The target is an EVE domain-containing protein from Arachis: MYYLLKTEASEWSWEDQAANGGITKWDGVKNRQAQNYLKSMSLHDLCFFYHSGNKARRIVGVVTVVRQWYQEGDAGGAVDVKAVGEMRRPVDLKEIKGDPEMKGFALFRQPRLSVVPVPDHIWNKICALGGGYEGDAHAATTSSASPI

The starting design is a minibinder of 73 residues: DPVTDFLRRASREHDLSFSRSMVRFIRRNPGFLDYLERAPEEVDDAARAYFAREPDGPQLLEEFREYLRRLRQ

Modelled complex:
Amino acid sequence: MYYLLKTEASEWSWEDQAANGGITKWDGVKNRQAQNYLKSMSLHDLCFFYHSGNKARRIVGVVTVVRQWYQEGDAGGAVDVKAVGEMRRPVDLKEIKGDPEMKGFALFRQPRLSVVPVPDHIWNKICALGGGYEGDAHAATTSSASPI
Amino acid sequence: DPVTDFLRRASREHDLSFSRSMVRFIRRNPGFLDYLERAPEEVDDAARAYFAREPDGPQLLEEFREYLRRLRQ
Repeated sequence: MYYLLKTEASEWSWEDQAANGGITKWDGVKNRQAQNYLKSMSLHDLCFFYHSGNKARRIVGVVTVVRQWYQEGDAGGAVDVKAVGEMRRPVDLKEIKGDPEMKGFALFRQPRLSVVPVPDHIWNKICALGGGYEGDAHAATTSSASPI
Repeated sequence: DPVTDFLRRASREHDLSFSRSMVRFIRRNPGFLDYLERAPEEVDDAARAYFAREPDGPQLLEEFREYLRRLRQ
């Protein structure tokens, strides 16, 4: 399963994600359903990095889960994510909303949630719209048989 | 961006990283970055006053204590 993580770029940007050693504790998720989506994540799951807020609303990159959900005091839980790569072209919210194949996407149906699931066909369509992301070819290399 | 630059230096020079919540706090409190650049050795009353105003203040304070501990190593 794929996911999407929302962040206000004025608070936590893609540039911050890359500068922070590429690994970030993705904390501060307050909504109970968003927490349930975090709990559903598996190690190495891919997530779109989505800039929200008043400025350009767009998918700008991809991160991967490097530590599965863990409890952090009474504030709820977190996952740790690592930057994979930028979208070759950012994908604006308007482009996604204008595509009839995106109907029912949780980004629209649950706009309050900062963590939402992304079905495979929606993930693939968004990647096509953005021309893929840096590092997407590396998924093919993990399918190679290990010669011994 | 001075906050992004601070994160990059902390990662490169000390192998340190920060939570998303800590960075959000730093960006909402620009005087705190100036305080960090002065390289405090321990948590003082100014730092405690910053974190006391935050809903997640205890978690931020603990993260900051660990940051200072790691710097001293």

At the site, the binder's first helix lies against a helical stretch of the target that includes Glu15, Asp16 and Ala19. The binder's following loop runs past the target's Asn20 and Lys25, and its second helix meets the target's Glu11, Trp12, Trp26 and Asp27. All structures and binding outcomes here are predictions from modeled interfaces, not measurements. Each round alters the parent sequence, meaning the best binder so far, and is compared with it.

## Round 1: Positions 7 and 23

What does Leu7Phe + Val23Thr do? The pair is predicted to diminish binding sharply, and no reliable pose emerges. In the parent sequence, Leu7 on the first helix rests on the target's Asp16 and Ala19, and Val23 on the second rests on the target's Trp12. Phenylalanine may crowd the first spot, while threonine brings a hydroxyl to an aromatic face. Either could be responsible, and neither is kept.

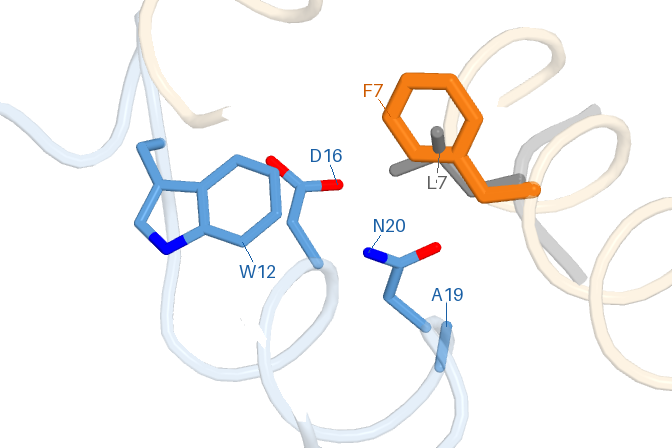
Leu7Phe beside the target's Trp12, Asp16, Ala19 and Asn20, with the old side chain gray, the new one orange and target residues blue. Dashes in these pictures mark polar contacts in a single prediction; the discussion ignores those that don't recur across predictions.

## Round 2: Positions 36 and 56

How does Leu36Phe + Asp56Asn fare? It comes out ahead in the prediction and becomes the parent sequence. Position 36, in the third helix, has no lasting target contact before or after. Loop position 56 goes from none to grazing the target's Ala75, and the binder's Arg27 gains a hydrogen bond to the target's Glu11 backbone. Removing a negative charge may suit this acidic surface, or phenylalanine may steady the fold, but the two effects cannot be separated.

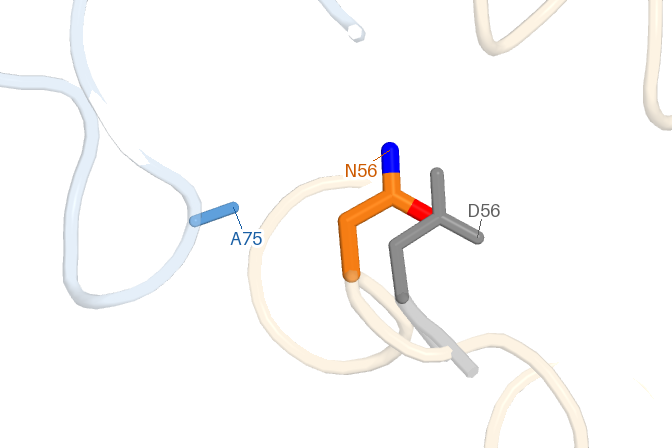
Asp56Asn near the target's Ala75.

## Round 3: Position 4

What follows from Thr4Val? The change is predicted to diminish binding and is dropped. Thr4, on the first helix, touches the target's Glu15 and hydrogen-bonds to its Asp16. Valine keeps the Glu15 contact but cannot make that bond, and the binder's Ser11 and Arg27 also lose bonds to the target's backbone. Since the two side chains are similar in shape, the hydroxyl probably makes the difference.

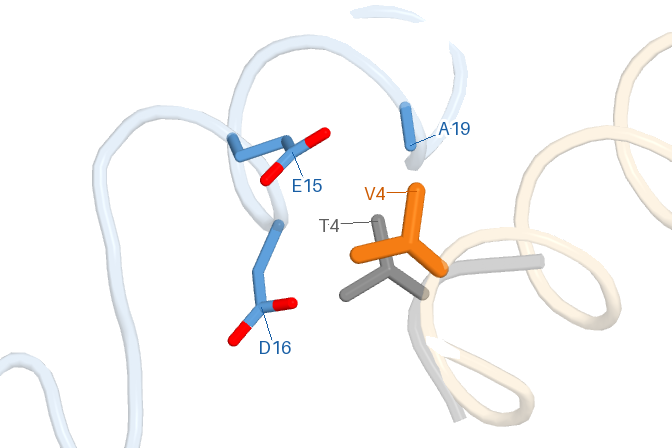
Thr4Val with the target's Glu15, Asp16 and Ala19.

## Round 4: Positions 7 and 17

Where does Leu7Ile + Ser17Ala land? It falls behind in the prediction, so the parent sequence stays. Leu7 here touches the target's Trp12, Asp16, Ala19 and Asn20, whereas isoleucine, which branches nearer the backbone, misses Trp12. In the loop, Ser17 leans on the target's Asn20 and bonds to its Ile23 backbone; alanine only brushes them. Either loss could matter.

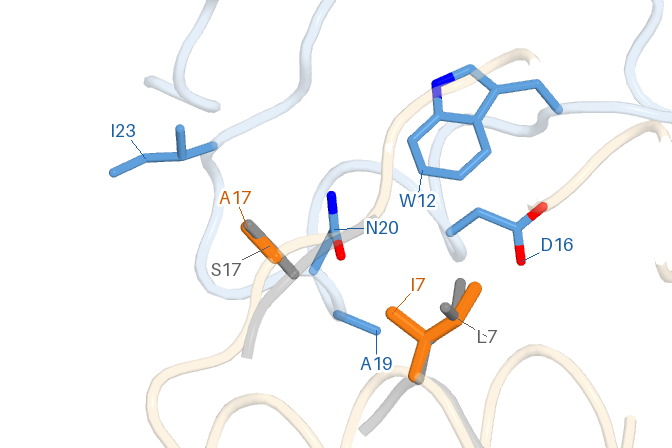
Leu7Ile + Ser17Ala among the target's Trp12, Asp16, Ala19, Asn20 and Ile23.

## Round 5: Positions 7 and 8

What is the effect of Leu7His + Arg8Gly? Predicted binding diminishes greatly, and the pair is discarded. The binder shifts, with His7 leaving leucine's patch to touch the target's Gly22 and bond to its Ile23 backbone. Arg8 rests on the target's Ala19, but Gly8 just skims the target's Asn20 and Gly22. A polar ring and a helix-weakening glycine could each unseat the first helix.

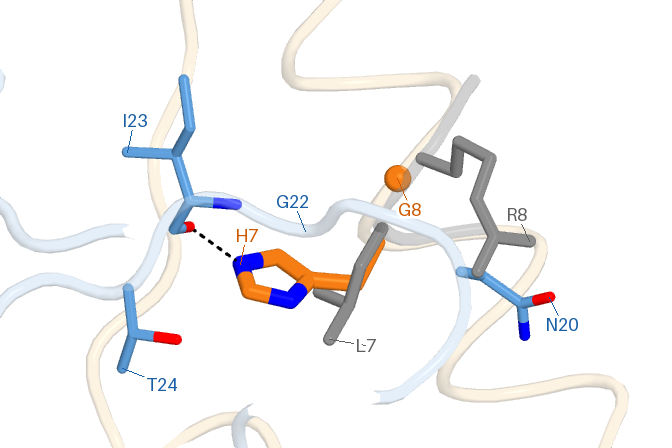
Leu7His + Arg8Gly near the target's Asn20, Gly22, Ile23 and Thr24, with the old binder laid onto the new pose.

## Round 6: Position 23

What happens with Val23Trp? It comes out far behind in the prediction and is not kept. Like valine, tryptophan touches the target's Trp12, and it also reaches the target's Asn20. However, the pose moves, and the binder's Thr4 loses its hold on the target's Glu15 and Asp16. The large ring seems to gain its extra contact by displacing the binder.

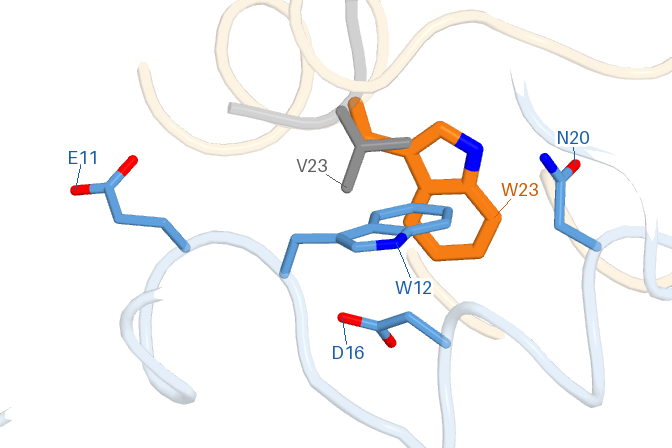
Val23Trp with the target's Glu11, Trp12, Asp16 and Asn20.

## Round 7: Positions 7 and 21

How does the binder respond to Leu7Asn + Ser21Lys? The pair is predicted to diminish binding severely, leaving no trustworthy pose, and is dropped. Asparagine puts a polar amide where leucine covers the target's Trp12 and Ala19. Ser21, early in the second helix, hydrogen-bonds to the target's Asp27 through both backbone and side chain. Lysine offers a complementary charge but may be too long to reproduce that close arrangement.

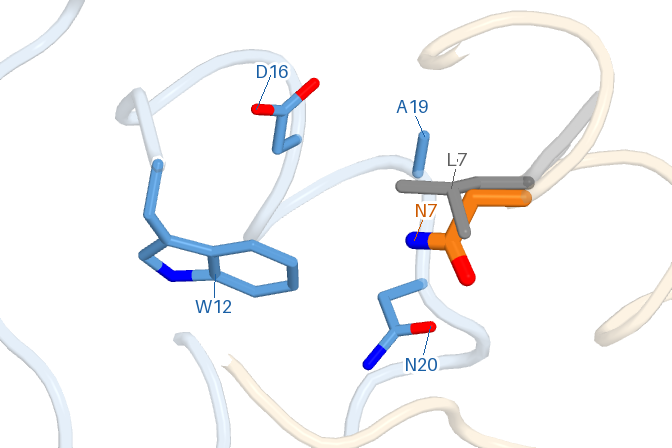
Leu7Asn near the target's Trp12, Asp16, Ala19 and Asn20, with the variant laid onto the earlier design's pose.

## Round 8: Positions 21 and 24

And Ser21Lys + Arg24Leu? This variant finishes far behind in the prediction, with no dependable pose, so the parent sequence stands. Besides replacing the serine that bonds to the target's Asp27, it removes the second helix's Arg24, which lies along the target's Glu11 and forms a salt bridge that leucine cannot. Sharing Ser21Lys with the previous round casts suspicion on lysine, though that change is never tested alone.

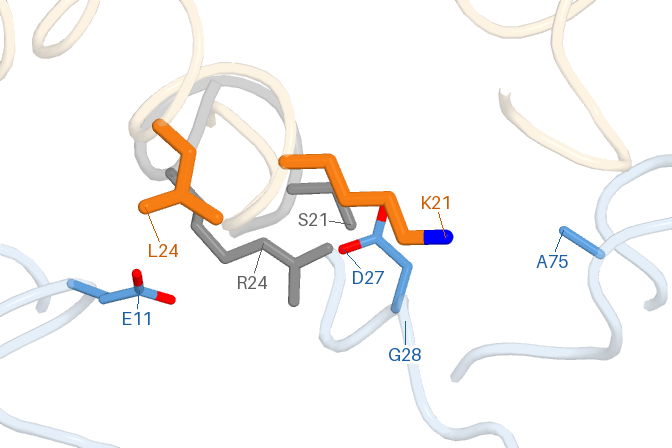
Ser21Lys + Arg24Leu near the target's Glu11, Asp27, Gly28 and Ala75, with the variant laid onto the earlier design's pose.

## Round 9: Positions 20 and 23

What comes of Arg20His + Val23Thr? Modeled binding diminishes steeply, no convincing pose is found, and both changes are set aside. Arg20, at the start of the second helix, lies against the target's Trp12 and Trp26 and bonds to the backbone of its Lys25 and Asp27. Arginine's long, flat-tipped cation suits aromatic rings, and the shorter, mostly neutral histidine may be a poor substitute. Threonine beside the target's Trp12 is also suspect, as in round 1.

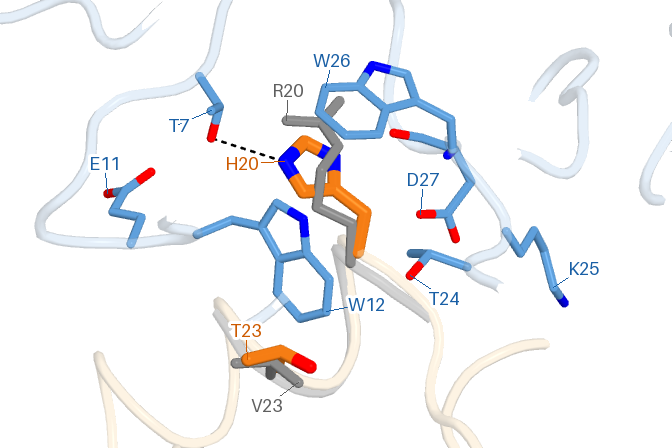
Arg20His + Val23Thr with the target's Glu11, Trp12, Lys25, Trp26 and Asp27.

## Round 10: Position 59

What does Gln59Asn bring? It is predicted to boost binding and joins the parent sequence. On the fifth helix, glutamine rests against the target's Glu72, whereas asparagine hydrogen-bonds to that residue's backbone. The backbones of the binder's Phe18 and Arg20 also gain bonds to the target's Thr24, although the binder's Ser17 loses its bond to the target's Ile23. The shorter amide may let the loop settle more favorably.

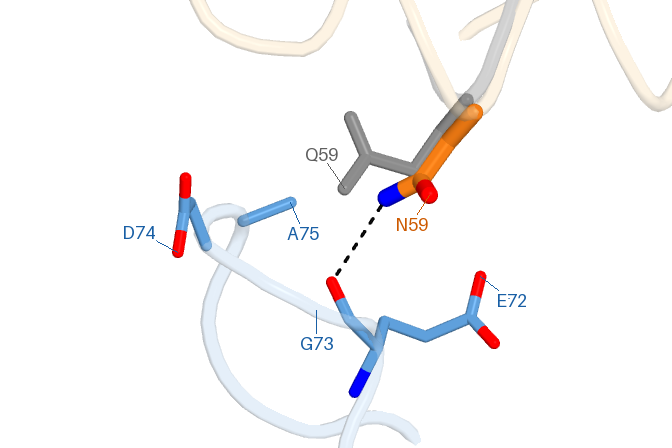
Gln59Asn beside the target's Glu72, Gly73, Asp74 and Ala75.

## Round 11: Position 59 again

How does Asn59Ala compare? Alanine comes out behind in the prediction, so asparagine stays. The methyl group scarcely reaches the target's Glu72 and cannot hydrogen-bond to it, and the bonds to the target's Thr24 disappear too. This suggests that shortness alone is not enough and that the amide contributes.

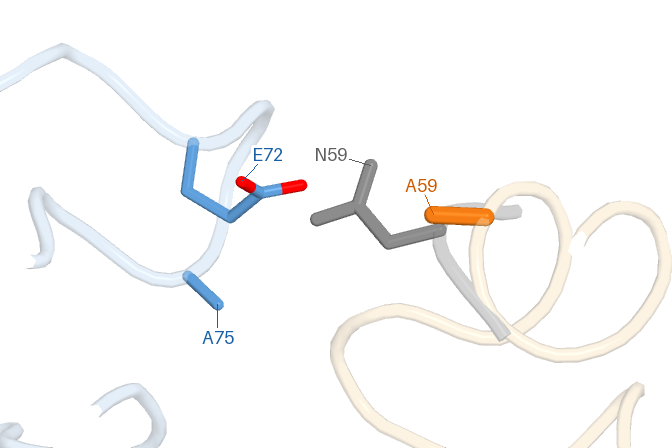
Asn59Ala near the target's Glu72 and Ala75.

## Round 12: Position 39

What about Ala39Pro? The prediction has it diminishing binding, and it is left out. Neither residue at this loop position makes lasting contact with the target, yet the binder's bonds to the target's Thr24 and Glu72 are lost. Proline restricts the backbone and might alter how the helices sit, but no direct contact explains the result.

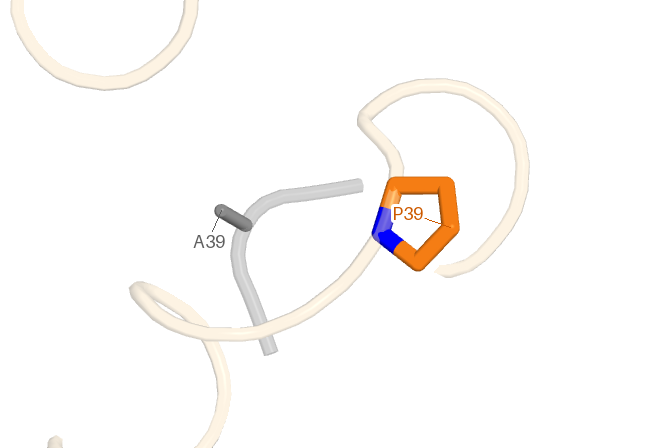
Ala39Pro with the old binder laid onto the new pose and no target residue close enough to draw.

## Round 13: Positions 20 and 27

How does Arg20Tyr + Arg27Phe turn out? It trails far behind in the prediction, lacks a credible pose and is discarded. Arg20 lies against the target's Trp12 and Trp26. Arg27, farther along the second helix, bonds to the target's Glu11 backbone and forms a salt bridge with its Asp16. Aromatic rings supply neither arginine's charge nor its flexible reach, which may explain the result without showing which change costs more.

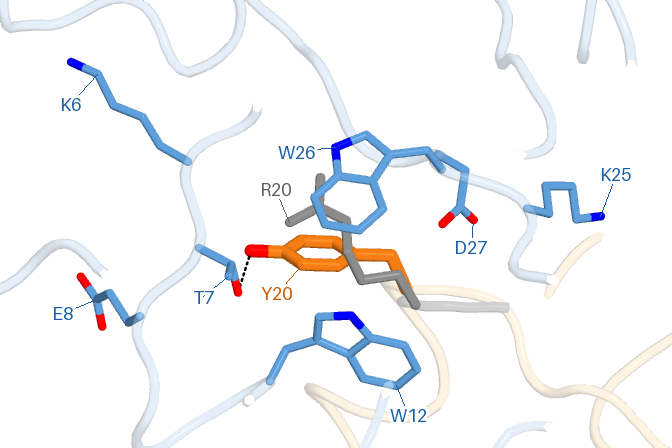
Arg20Tyr among the target's Lys6, Trp12, Lys25, Trp26 and Asp27.

## Round 14: Positions 7 and 59

What results from Leu7Tyr + Asn59Lys? A large drop in binding is predicted, and the parent sequence is retained. Tyrosine touches the target's Trp12 but gives up leucine's contacts with its Asp16 and Ala19. Lysine trades asparagine's bond to the target's Glu72 backbone for salt bridges to its Asp27 and Glu72, while the bonds to its Thr24 vanish. The new charge pairs apparently cannot offset a poorer fit, whichever change causes it.

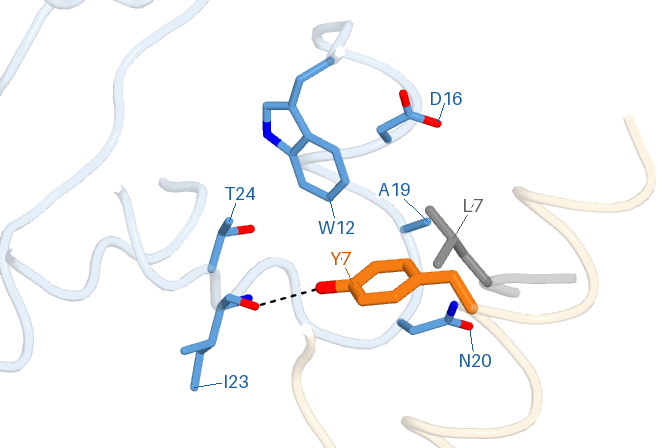
Leu7Tyr with the target's Trp12, Asp16, Ala19, Asn20, Ile23 and Thr24.

## Round 15: Position 16

Where does Leu16Met leave the design? It moves ahead in the prediction and is carried forward. Leucine in this loop has no persistent target contact, and methionine only grazes the target's Asn20. The binder's Asn59 even loses its bond to the target's Glu72 backbone. A more flexible side chain may help the loop settle, but the contacts do not account for the gain.

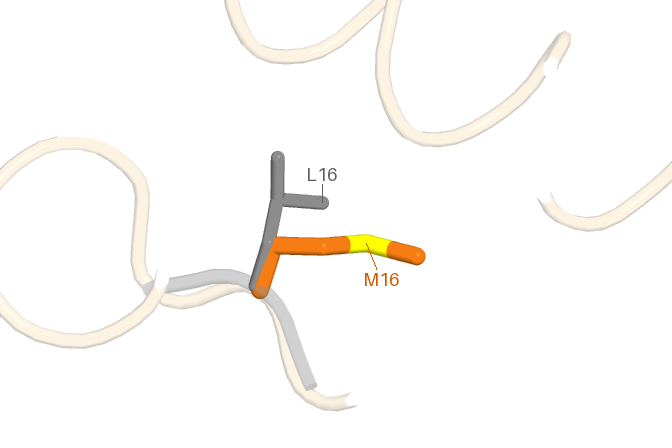
Leu16Met, with no target residue close enough to draw.

## Round 16: Positions 18 and 63

What does Phe18Leu + Glu63Ala produce? The pair is predicted to diminish binding greatly and is dropped. In the loop, Phe18 bonds through its backbone to the target's Asn20 and Thr24; leucine keeps only the Asn20 bond. On the fifth helix, alanine loses Glu63's faint contact with the target's Lys25. The ring may brace the loop from within, or the glutamate may offer useful attraction to that lysine.

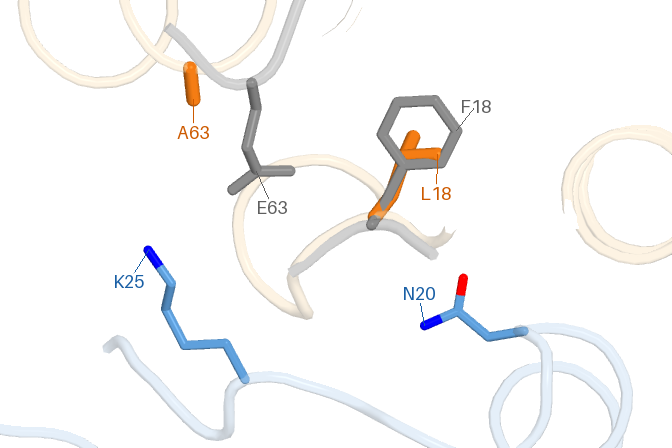
Phe18Leu + Glu63Ala near the target's Asn20 and Lys25.

## Round 17: Position 1

What is the outcome of Asp1Asn? It ends up far behind in the prediction, so aspartate remains. Asp1 sits near the like-charged Asp16 of the target, while asparagine makes no stable contact. Relieving that repulsion might seem helpful, but the binder loses bonds to the target's Asn20 backbone and Thr24. Aspartate may stabilize the start of the first helix, though the local contacts do not explain so large an effect.

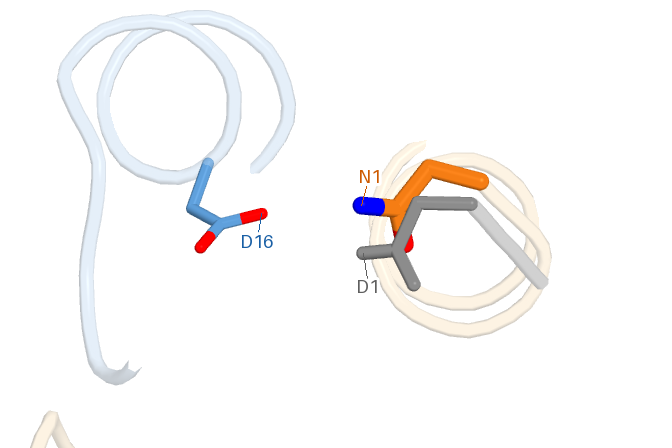
Asp1Asn near the target's Asp16.

## The resulting design

The best design carries Leu16Met + Leu36Phe + Asp56Asn + Gln59Asn: DPVTDFLRRASREHDMSFSRSMVRFIRRNPGFLDYFERAPEEVDDAARAYFAREPNGPNLLEEFREYLRRLRQ

It comes out far ahead of the starting design in the prediction, with a confidently modeled interface in which the binder's Asn59 hydrogen-bonds to the target's Glu72 and its Arg28 forms a salt bridge with the target's Glu11.

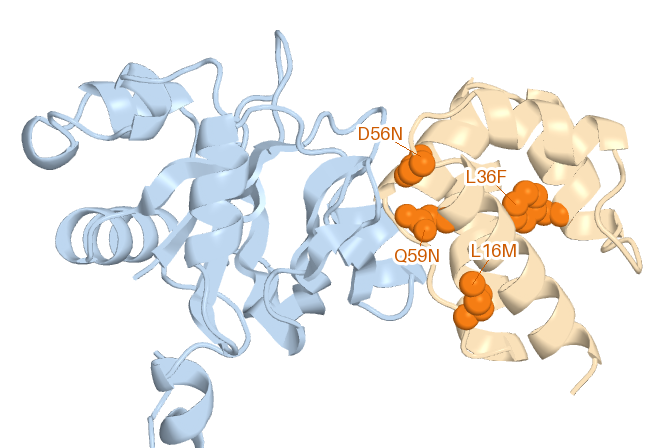
The final complex, with the target pale blue, the binder pale orange and side chains that differ from the start as orange spheres.

## What this target wants

The predictions favor modest aliphatic side chains beside the target's Trp12, with binder Leu7 also covering its Asp16 and Ala19, and binder Val23 alongside. They favor binder Arg20 against the target's Trp12 and Trp26, and arginines at binder positions 24 and 27 facing its Glu11 and Asp16. Short hydrogen-bonding side chains suit binder positions 4, 21 and 59: threonine for the target's Asp16, serine for its Asp27 and asparagine for its Glu72. Support for positions 7, 20, 21, 24 and 27 comes only from paired changes and is less certain.

The higher-ranked models also hold the binder's loop against the target's Asn20 and Thr24, with Asp1, Met16, Phe18 and Ala39 in the binder, and keep the jointly introduced Phe36 and Asn56. The predictions argue against tryptophan at binder position 23, rings or polar groups at 7, losing the hydroxyl at 4, and proline at 39. They also caution against assuming that an added salt bridge or a removed like charge will help, since either can accompany the loss of hydrogen bonds elsewhere.